Interviewer: One aspartate stands out on the target, a DUF262 domain-containing protein from Stenotrophomonas. It sits on a helix, and the starting nanobody sets an arginine against it. What else is there to hold?

The target chain reads: MSTAAASVPLTNTEAEAIVRPLSTWAYSVDISWAHLARALKNYAADYGLNLDPDYQRGRVWTQQQQVHYLENVFRGLVPAETMVIQWACPHWDDHLYAGELPREMQILDGLQRLTTALRYLDGELRPFGRYVDDFKGTQYDVSVRSRWRFRFGIHAFQTREALLSHYLDLNTGGTPHSEAEIARVRSLLEGAQGRA
The starting nanobody reads: QVQLVESGGGSVQPGESLRLSCQASGRISDFRTVAWYRQAPGKQRELVARILWFGAKEYGDSAWGRFTISRDNTRNTVYLQMTSLNVEDTAVYYCNGFLVEDGPYLKPLQYWGRGTQVTVSS

Backbone model:
Amino acid sequence: MSTAAASVPLTNTEAEAIVRPLSTWAYSVDISWAHLARALKNYAADYGLNLDPDYQRGRVWTQQQQVHYLENVFRGLVPAETMVIQWACPHWDDHLYAGELPREMQILDGLQRLTTALRYLDGELRPFGRYVDDFKGTQYDVSVRSRWRFRFGIHAFQTREALLSHYLDLNTGGTPHSEAEIARVRSLLEGAQGRA
Amino acid sequence: QVQLVESGGGSVQPGESLRLSCQASGRISDFRTVAWYRQAPGKQRELVARILWFGAKEYGDSAWGRFTISRDNTRNTVYLQMTSLNVEDTAVYYCNGFLVEDGPYLKPLQYWGRGTQVTVSS
Repeated sequence: MSTAAASVPLTNTEAEAIVRPLSTWAYSVDISWAHLARALKNYAADYGLNLDPDYQRGRVWTQQQQVHYLENVFRGLVPAETMVIQWACPHWDDHLYAGELPREMQILDGLQRLTTALRYLDGELRPFGRYVDDFKGTQYDVSVRSRWRFRFGIHAFQTREALLSHYLDLNTGGTPHSEAEIARVRSLLEGAQGRA
Repeated sequence: QVQLVESGGGSVQPGESLRLSCQASGRISDFRTVAWYRQAPGKQRELVARILWFGAKEYGDSAWGRFTISRDNTRNTVYLQMTSLNVEDTAVYYCNGFLVEDGPYLKPLQYWGRGTQVTVSS
């Protein structure tokens, strides 16, 4: 006669093996949009910079989507935790690194957010129909206000396998609401507003 | 006076490749963003590809997987390498660029080339 399965609590090690949490970055820093271009130039000089690594899918936002993102950022509708740009740099803490990865900072996540901000700062995009220069002297003047920033998270992966595994987990671990779910919630809202 | 000049257009058969060039009268590195757009007869102009800061690349839906944009500062040129061309790629292709000015308060100087015709026919 088999006994009921033992209800032994997991150890922390066993629990971690089941959960398989993503590795955390080795370093992070907040970069205000006022200093974004300078920070990128400095990283390019010190570490190398690659915004087109071979694992990026290359899918881009339309200009309308980029403008909409900027409008949402300024309206406070973009969650702070999504204003993160993630990077891989194998020689970040190992200046003598000589492994299989190129000696450069490669973008892992946030490319469209980053290029959208850069295009705005260069005056290429017009959120609210306005150039960046039109906000000079206001509370929305990104050249003097530190409120608008990205967090750069730097990972020091030493192998291509570790990098790609993390990239895949990062890009398959989160699921945005489907269009059907968004439409369902909008229908609930319309019912509440109309009381019909 | 700054100009963007396209070249490399022509007629090809489906499945063939073609490389377009966009050359600046000034330095192409002074254009922080350079893009290719195209306009087919009866259609609105659409983004094909864009190259930005530090080599960041963006592709429109029609170009994804088939076209590659690149910048060669020593040759003062931005290229569009087109492969696996089909009849729907027939269009005038335009080079577009935003000239870099120091400081966030300057309005961008946007430039358009006159375009180069690409025709894909069997």

Designer: Numbering runs sequentially along each chain. The aspartate is the target's Asp122, and the binder's Arg32, in CDR1, forms a salt bridge with it. Nearby are the target's acidic Glu124 and Asp133, a greasy patch around Leu40, Leu49 and Leu51, and the basic Arg119 and Lys136. The structures and the verdicts on binding are all computed estimates, with no experiment behind them.

Interviewer: The first mutant combines arginine 32 to phenylalanine, phenylalanine 54 to tyrosine, phenylalanine 98 to arginine and proline 104 to aspartate. What do the old residues do?

Designer: Arg32 pairs with Asp122. Phe54, in CDR2, fills the patch of Leu40, Lys41, Ala44, Leu49 and Leu51. In CDR3, Phe98 lies against Glu124, while Pro104 has no lasting contact. The mutant shows a large predicted loss, and the model finds no reliable placement, so new contacts can't be read. Losing the charge opposite Asp122 may contribute, but four mutations share the result.

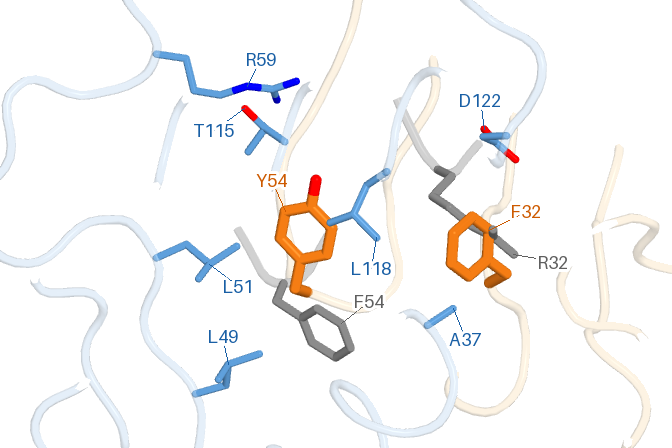
Close-up of arginine 32 to phenylalanine and phenylalanine 54 to tyrosine, with old side chains gray, new ones orange and target residues, including Asp122 and Leu49, blue. These views use one predicted model apiece and draw its polar contacts as dashes; only those that persist from model to model count as bonds in the text.

Interviewer: Back on the starting template, arginine 50 to tyrosine is tried alone. What does that arginine touch?

Designer: Arg50, in CDR2, lies along the target's Arg119, like charge beside like charge. Even so, the tyrosine mutant is a far poorer predicted binder. Its pose is too uncertain to show what replaces the old contact, and the known contacts don't explain the drop.

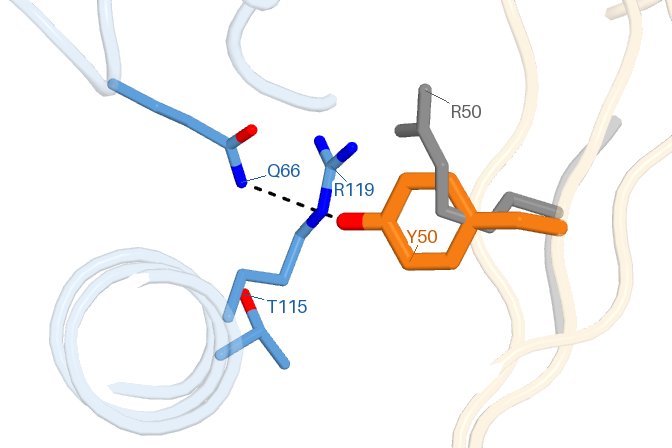
Close-up of arginine 50 to tyrosine, with the target's Gln66, Thr115 and Arg119.

Interviewer: Next come phenylalanine 54 to proline, glycine 55 to alanine, glutamate 58 to aspartate and tyrosine 105 to tryptophan.

Designer: Phe54 is the greasy plug just described, and Gly55 only grazes Asp52. Glu58 rests on Val60 and hydrogen-bonds to Thr115, while Tyr105, in CDR3, covers Asp133, Lys136 and Ser143. Predicted binding is sharply reduced, again without a trustworthy pose. Proline is smaller than phenylalanine and has no aromatic ring, so it probably fills the patch less well, though the other three mutations may matter too.

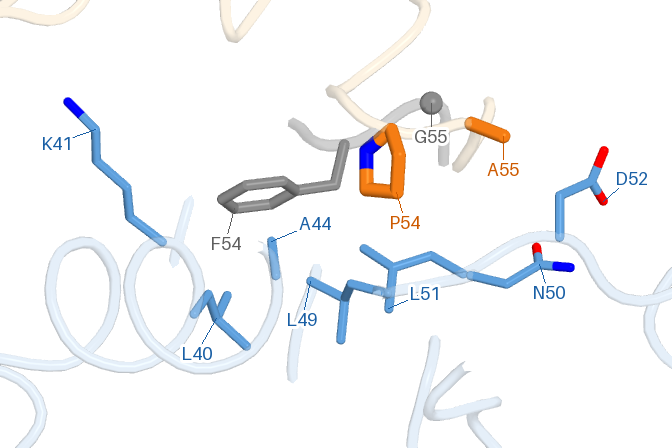
Close-up of phenylalanine 54 to proline and glycine 55 to alanine, near the target's Leu40, Leu49, Leu51 and Asp52.

Interviewer: The template is still the starting design. Now threonine 33 to serine, aspartate 102 to glutamate, proline 104 to glutamate and proline 108 to lysine go in together.

Designer: Thr33, in CDR1, hydrogen-bonds to Glu124 and lies against it. Pro108 sits on Gly123 and Tyr131, and the other two have no steady contact. This mutant brings a predicted gain, so all four mutations enter the template. Ser33 keeps the hydrogen bond, the backbone of Glu104 forms one to Lys136, and Lys108 rests on Gly123. Phe98 now reaches Asp122 as well, although Glu58 loses its bond to Thr115. A positive lysine plausibly suits this acidic neighborhood, but the gain belongs to the set.

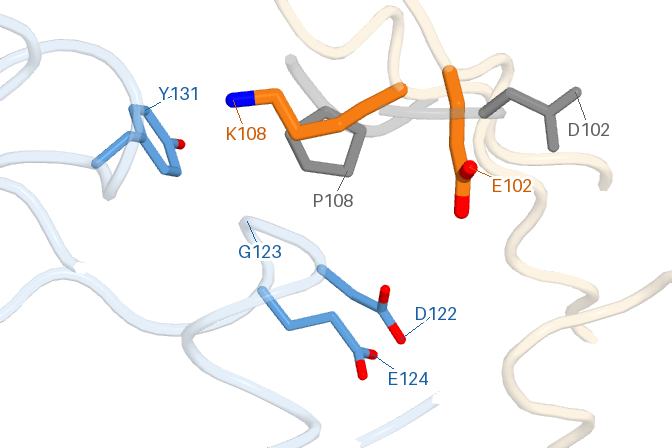
Close-up of proline 108 to lysine and aspartate 102 to glutamate, with the target's Asp122, Gly123, Glu124 and Tyr131.

Interviewer: On that new template, glutamine 110 to tyrosine is a single mutation. Does the glutamine do anything?

Designer: Gln110, late in CDR3, has no steady contact with the target. With tyrosine there, the modelled interaction gets stronger, and Tyr110 joins the template. The new ring only brushes Glu124, so direct contacts account for little of the improvement.

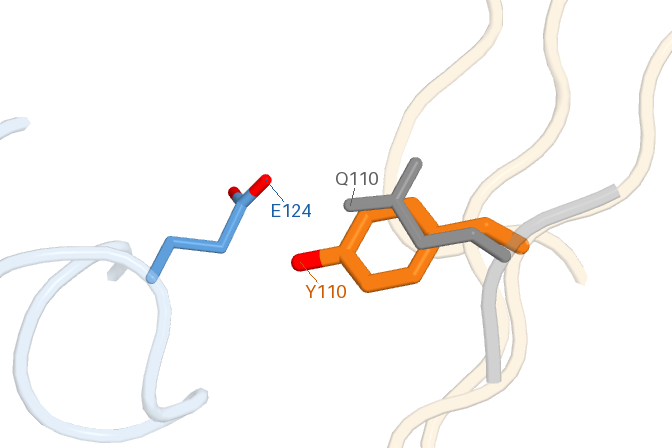
Close-up of glutamine 110 to tyrosine beside the target's Glu124.

Interviewer: Then arginine 32 to lysine, lysine 57 to histidine, tyrosine 105 to glutamate and lysine 108 to phenylalanine.

Designer: Arg32 holds Asp122, and Lys57, in CDR2, makes a salt bridge with Asp52. Tyr105 covers Asp133 and Lys136, and the side chain of Lys108 hydrogen-bonds to the backbone of Gly123. The mutant is a much poorer predicted binder, and the template stands. Lys32 keeps its salt bridge and His57 a hydrogen bond to Asp52, while Phe108 lies on Gly123 and Tyr131. Glu105 has no steady contact; its negative charge near Asp133 is one likely problem, though not an isolated one.

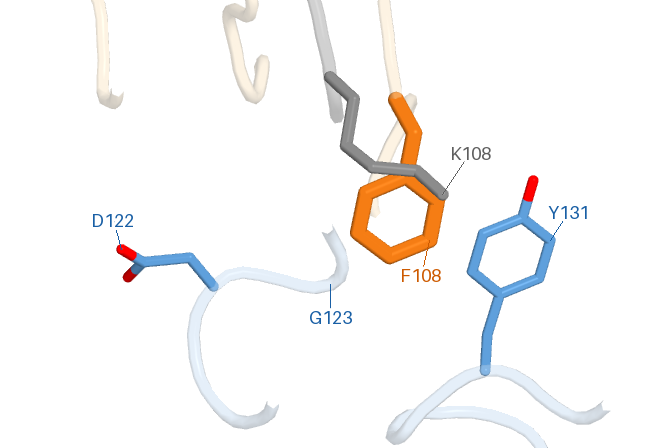
Close-up of lysine 108 to phenylalanine, with the target's Asp122, Gly123 and Tyr131.

Interviewer: Position 50 returns alone, as arginine 50 to aspartate.

Designer: In this template Arg50 is still close to Arg119, but no longer lies firmly against it. The result is a large predicted loss with no dependable pose. An acid should suit Arg119 on charge alone, so the contacts leave this result unexplained.

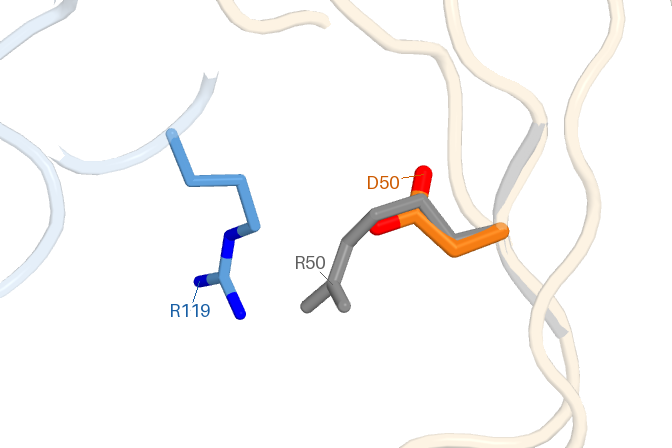
Close-up of arginine 50 to aspartate, laid onto the earlier design's pose, with the target's Arg119.

Interviewer: What about arginine 50 to tyrosine paired with phenylalanine 54 to leucine?

Designer: Arg50 sits near Arg119, and Phe54 now covers Ala37, Leu40, Lys41, Leu49 and Leu118. Predicted binding falls steeply. Tyr50 does gain a hydrogen bond and packing with Arg119, but Leu54 keeps only Leu40 and Leu49. Leucine is greasy yet smaller and not aromatic, so it probably covers the patch less fully. The pair doesn't show which mutation costs more.

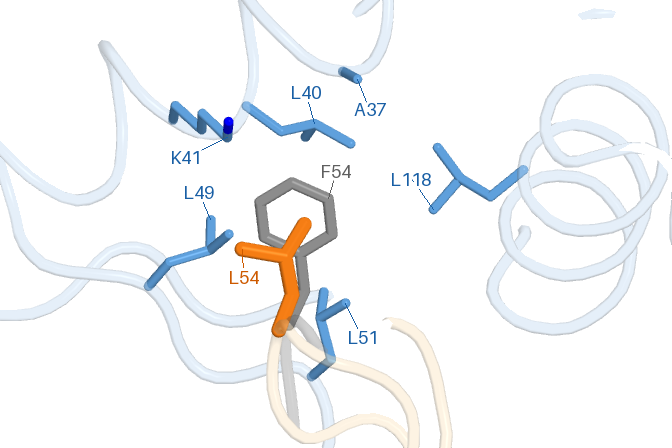
Close-up of phenylalanine 54 to leucine, with the target's Ala37, Leu40, Leu49 and Leu118.

Interviewer: The same leucine appears in another set: phenylalanine 54 to leucine, alanine 56 to leucine, glutamate 58 to aspartate and tyrosine 105 to arginine.

Designer: Phe54 covers the greasy patch, Ala56 touches Leu51, Glu58 makes only faint contacts, and Tyr105 lies on Asp133 and Lys136. The mutant is a poorer predicted binder, by a clear margin rather than a drastic one. Leu56 adds Leu111 and Arg105 hydrogen-bonds to the backbone of Asp133, but Leu54 keeps only Leu40. The smaller side chain at 54 may outweigh those additions, though the set can't prove it.

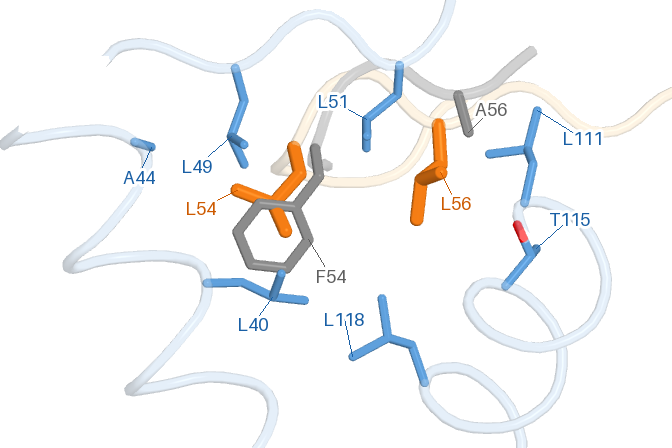
Close-up of phenylalanine 54 to leucine and alanine 56 to leucine, with the target's Leu40, Leu51 and Leu111.

Interviewer: Arginine 32 to leucine now stands alone against the unchanged template.

Designer: Arg32 is the salt-bridge partner of Asp122. Removing it weakens the modelled interaction severely, and the complex has no reliable pose. Leucine has no charge to offer the aspartate, which is the likely reason, and here no other mutation clouds the comparison.

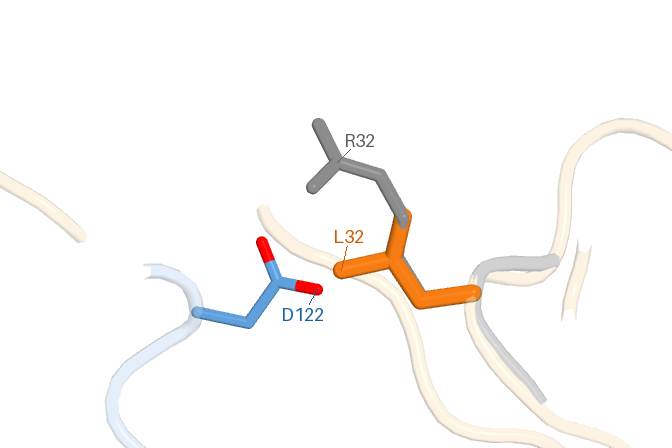
Close-up of arginine 32 to leucine, laid onto the earlier design's pose, with the target's Asp122.

Interviewer: Next are leucine 52 to tyrosine, phenylalanine 54 to leucine, tyrosine 59 to leucine and tyrosine 110 to glutamate.

Designer: Leu52, in CDR2, rests on Thr115, and Phe54 covers its patch. Tyr59 and Tyr110 lightly touch Val60 and Glu124. This is another large predicted loss. Tyr52 reaches Arg119 with a hydrogen bond, but Leu54 holds only Leu40 and Leu49, and Glu110 has no steady contact. Putting an acid near Glu124 is one plausible fault among four mutations.

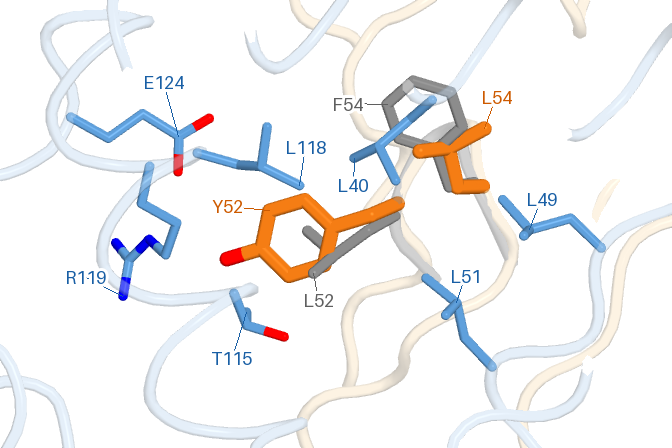
Close-up of phenylalanine 54 to leucine and leucine 52 to tyrosine, with the target's Leu40, Leu49, Thr115 and Arg119.

Interviewer: CDR3 is next, with phenylalanine 98 to valine and leucine 106 to phenylalanine.

Designer: Phe98 lies against Asp122 and Glu124. Leu106 touches Asp122 and Asp133, and its backbone hydrogen-bonds to Asp133. The double mutant is predicted to bind far less well, with no settled pose to examine. Valine is smaller than phenylalanine and may leave the contact at 98 thin, but the two mutations aren't separated.

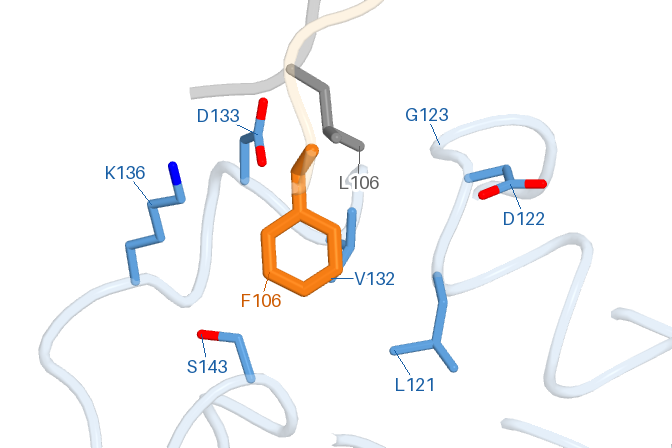
Close-up of leucine 106 to phenylalanine, with the target's Asp122, Val132 and Asp133.

Interviewer: Then arginine 32 to glycine, phenylalanine 54 to glycine, glutamate 104 to glutamine and tyrosine 110 to isoleucine.

Designer: The first two are the salt bridge to Asp122 and the plug in the greasy patch. Glu104 contributes its backbone bond to Lys136, and Tyr110 brushes Glu124. The predicted loss is large, and the pose can't be trusted. Glycine supplies neither charge nor bulk, a probable cause, though the set can't divide the blame.

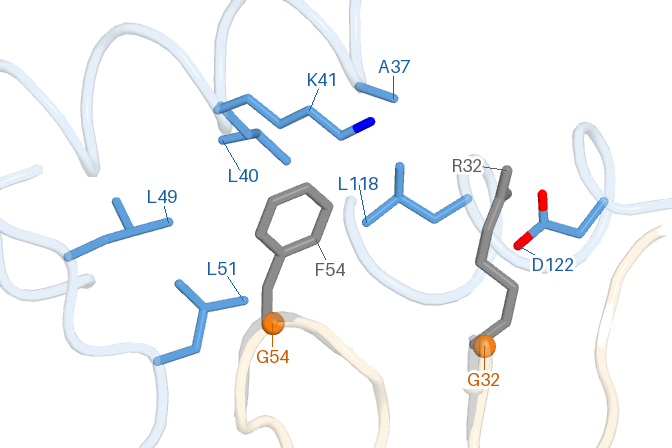
Close-up of phenylalanine 54 to glycine and arginine 32 to glycine, laid onto the earlier design's pose, with the target's Leu40, Leu49 and Asp122.

Interviewer: A smaller step follows, valine 100 to alanine.

Designer: Val100, in CDR3, lies against Asp122. Trimming it gives a plain predicted loss, and the template stays as it is. Ala100 only grazes the aspartate, probably because its side chain is smaller.

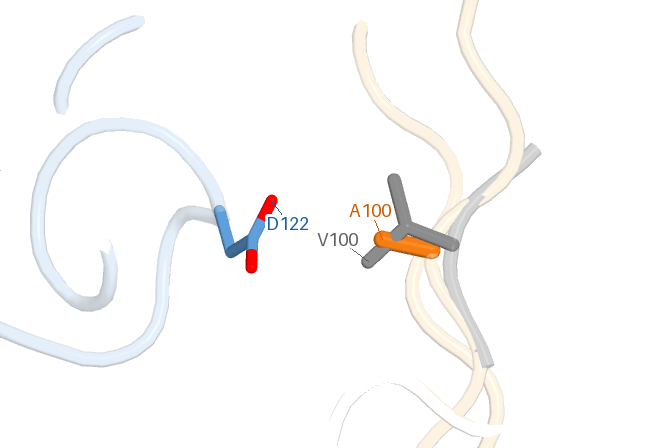
Close-up of valine 100 to alanine beside the target's Asp122.

Interviewer: Now leucine 52 to phenylalanine goes in with leucine 109 to phenylalanine.

Designer: Leu52 rests on Thr115, and Leu109, in CDR3, has no steady contact. Predicted binding is improved, and both phenylalanines enter the template. Phe52 covers Arg119 as well as Thr115, while Phe109 still has no steady contact. Trp53 picks up Leu40; Phe54 gains Thr115 but gives up Ala37 and Leu49. The larger aromatic ring at 52 may explain the wider contact, but 109 could matter too.

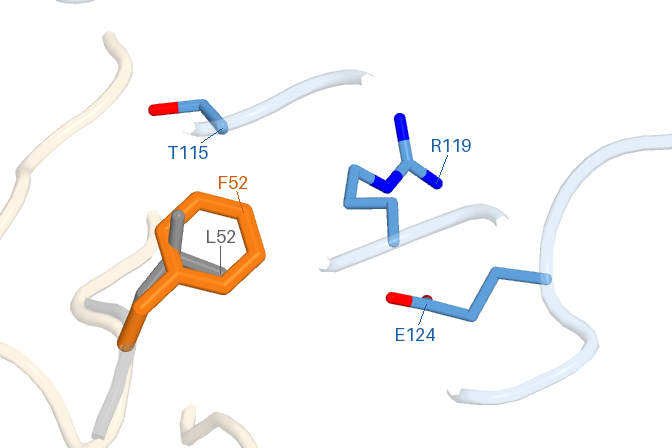
Close-up of leucine 52 to phenylalanine, with the target's Thr115, Arg119 and Glu124.

Interviewer: On that template come valine 34 to methionine, leucine 99 to tyrosine, lysine 108 to valine and tyrosine 110 to histidine.

Designer: Val34 and Leu99 have no steady contact. Lys108 bonds to the backbone of Gly123, and Tyr110 touches Glu124 lightly. The outcome is a plain predicted loss, so none of the four is kept. Val108 merely grazes Asp122 and Gly123, and His110 does no more than Tyr110 did. Glu58 regains a hydrogen bond to Thr115, yet that doesn't rescue the mutant. Valine can't replace lysine's charge or side-chain hydrogen bond, a likely part of the cost.

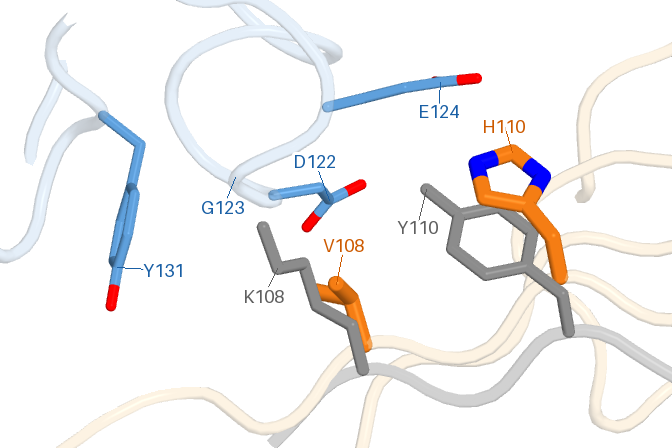
Close-up of lysine 108 to valine and tyrosine 110 to histidine, with the target's Asp122, Gly123 and Glu124.

Interviewer: Which design finishes as the best, and how does it compare with the start?

Designer: It is the template carrying serine 33, phenylalanine 52, glutamate 102, glutamate 104, lysine 108, phenylalanine 109 and tyrosine 110. It is a far better predicted binder than the starting nanobody.

The final nanobody reads: QVQLVESGGGSVQPGESLRLSCQASGRISDFRSVAWYRQAPGKQRELVARIFWFGAKEYGDSAWGRFTISRDNTRNTVYLQMTSLNVEDTAVYYCNGFLVEEGEYLKKFYYWGRGTQVTVSS

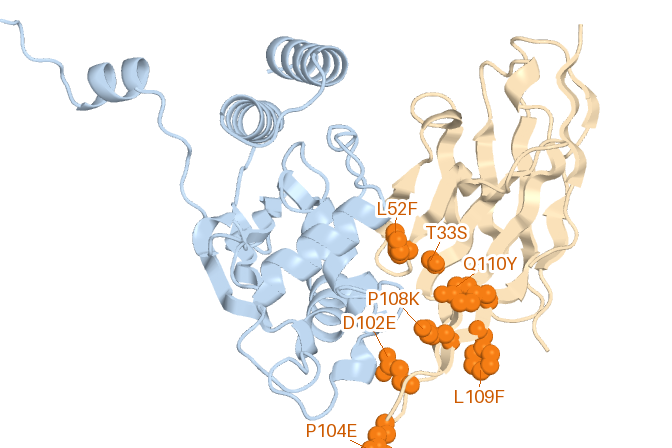
The whole final complex, with the target pale blue, the binder pale orange and the side chains that differ from the start shown as orange spheres.

Interviewer: So what does this target want from a binder?

Designer: The predictions favor a positive side chain at 32, facing Asp122. Leucine fails there alone; lysine keeps the salt bridge but appears only in a losing set, so it remains unresolved. They also favor phenylalanine at 54 over the greasy patch: tyrosine, proline, leucine and glycine all sit in losing sets, though never alone.

At 52, phenylalanine over Thr115 and Arg119 looks promising, but it arrives with a second mutation. Valine at 100 is preferred to alanine, and tyrosine at 110 to glutamine, both in single comparisons. Lysine at 108 suits the acidic edge by Gly123, while phenylalanine and valine there occur only in losing sets. Phe98, Tyr105 and Leu106 are also best kept, with the same caution about grouped mutations.

Avoid removing the charge at 32, thinning the contact at 54 or placing acids near Glu124 and Asp133. Leave Arg50 alone too: tyrosine and aspartate each fail there singly, for reasons the contacts don't reveal.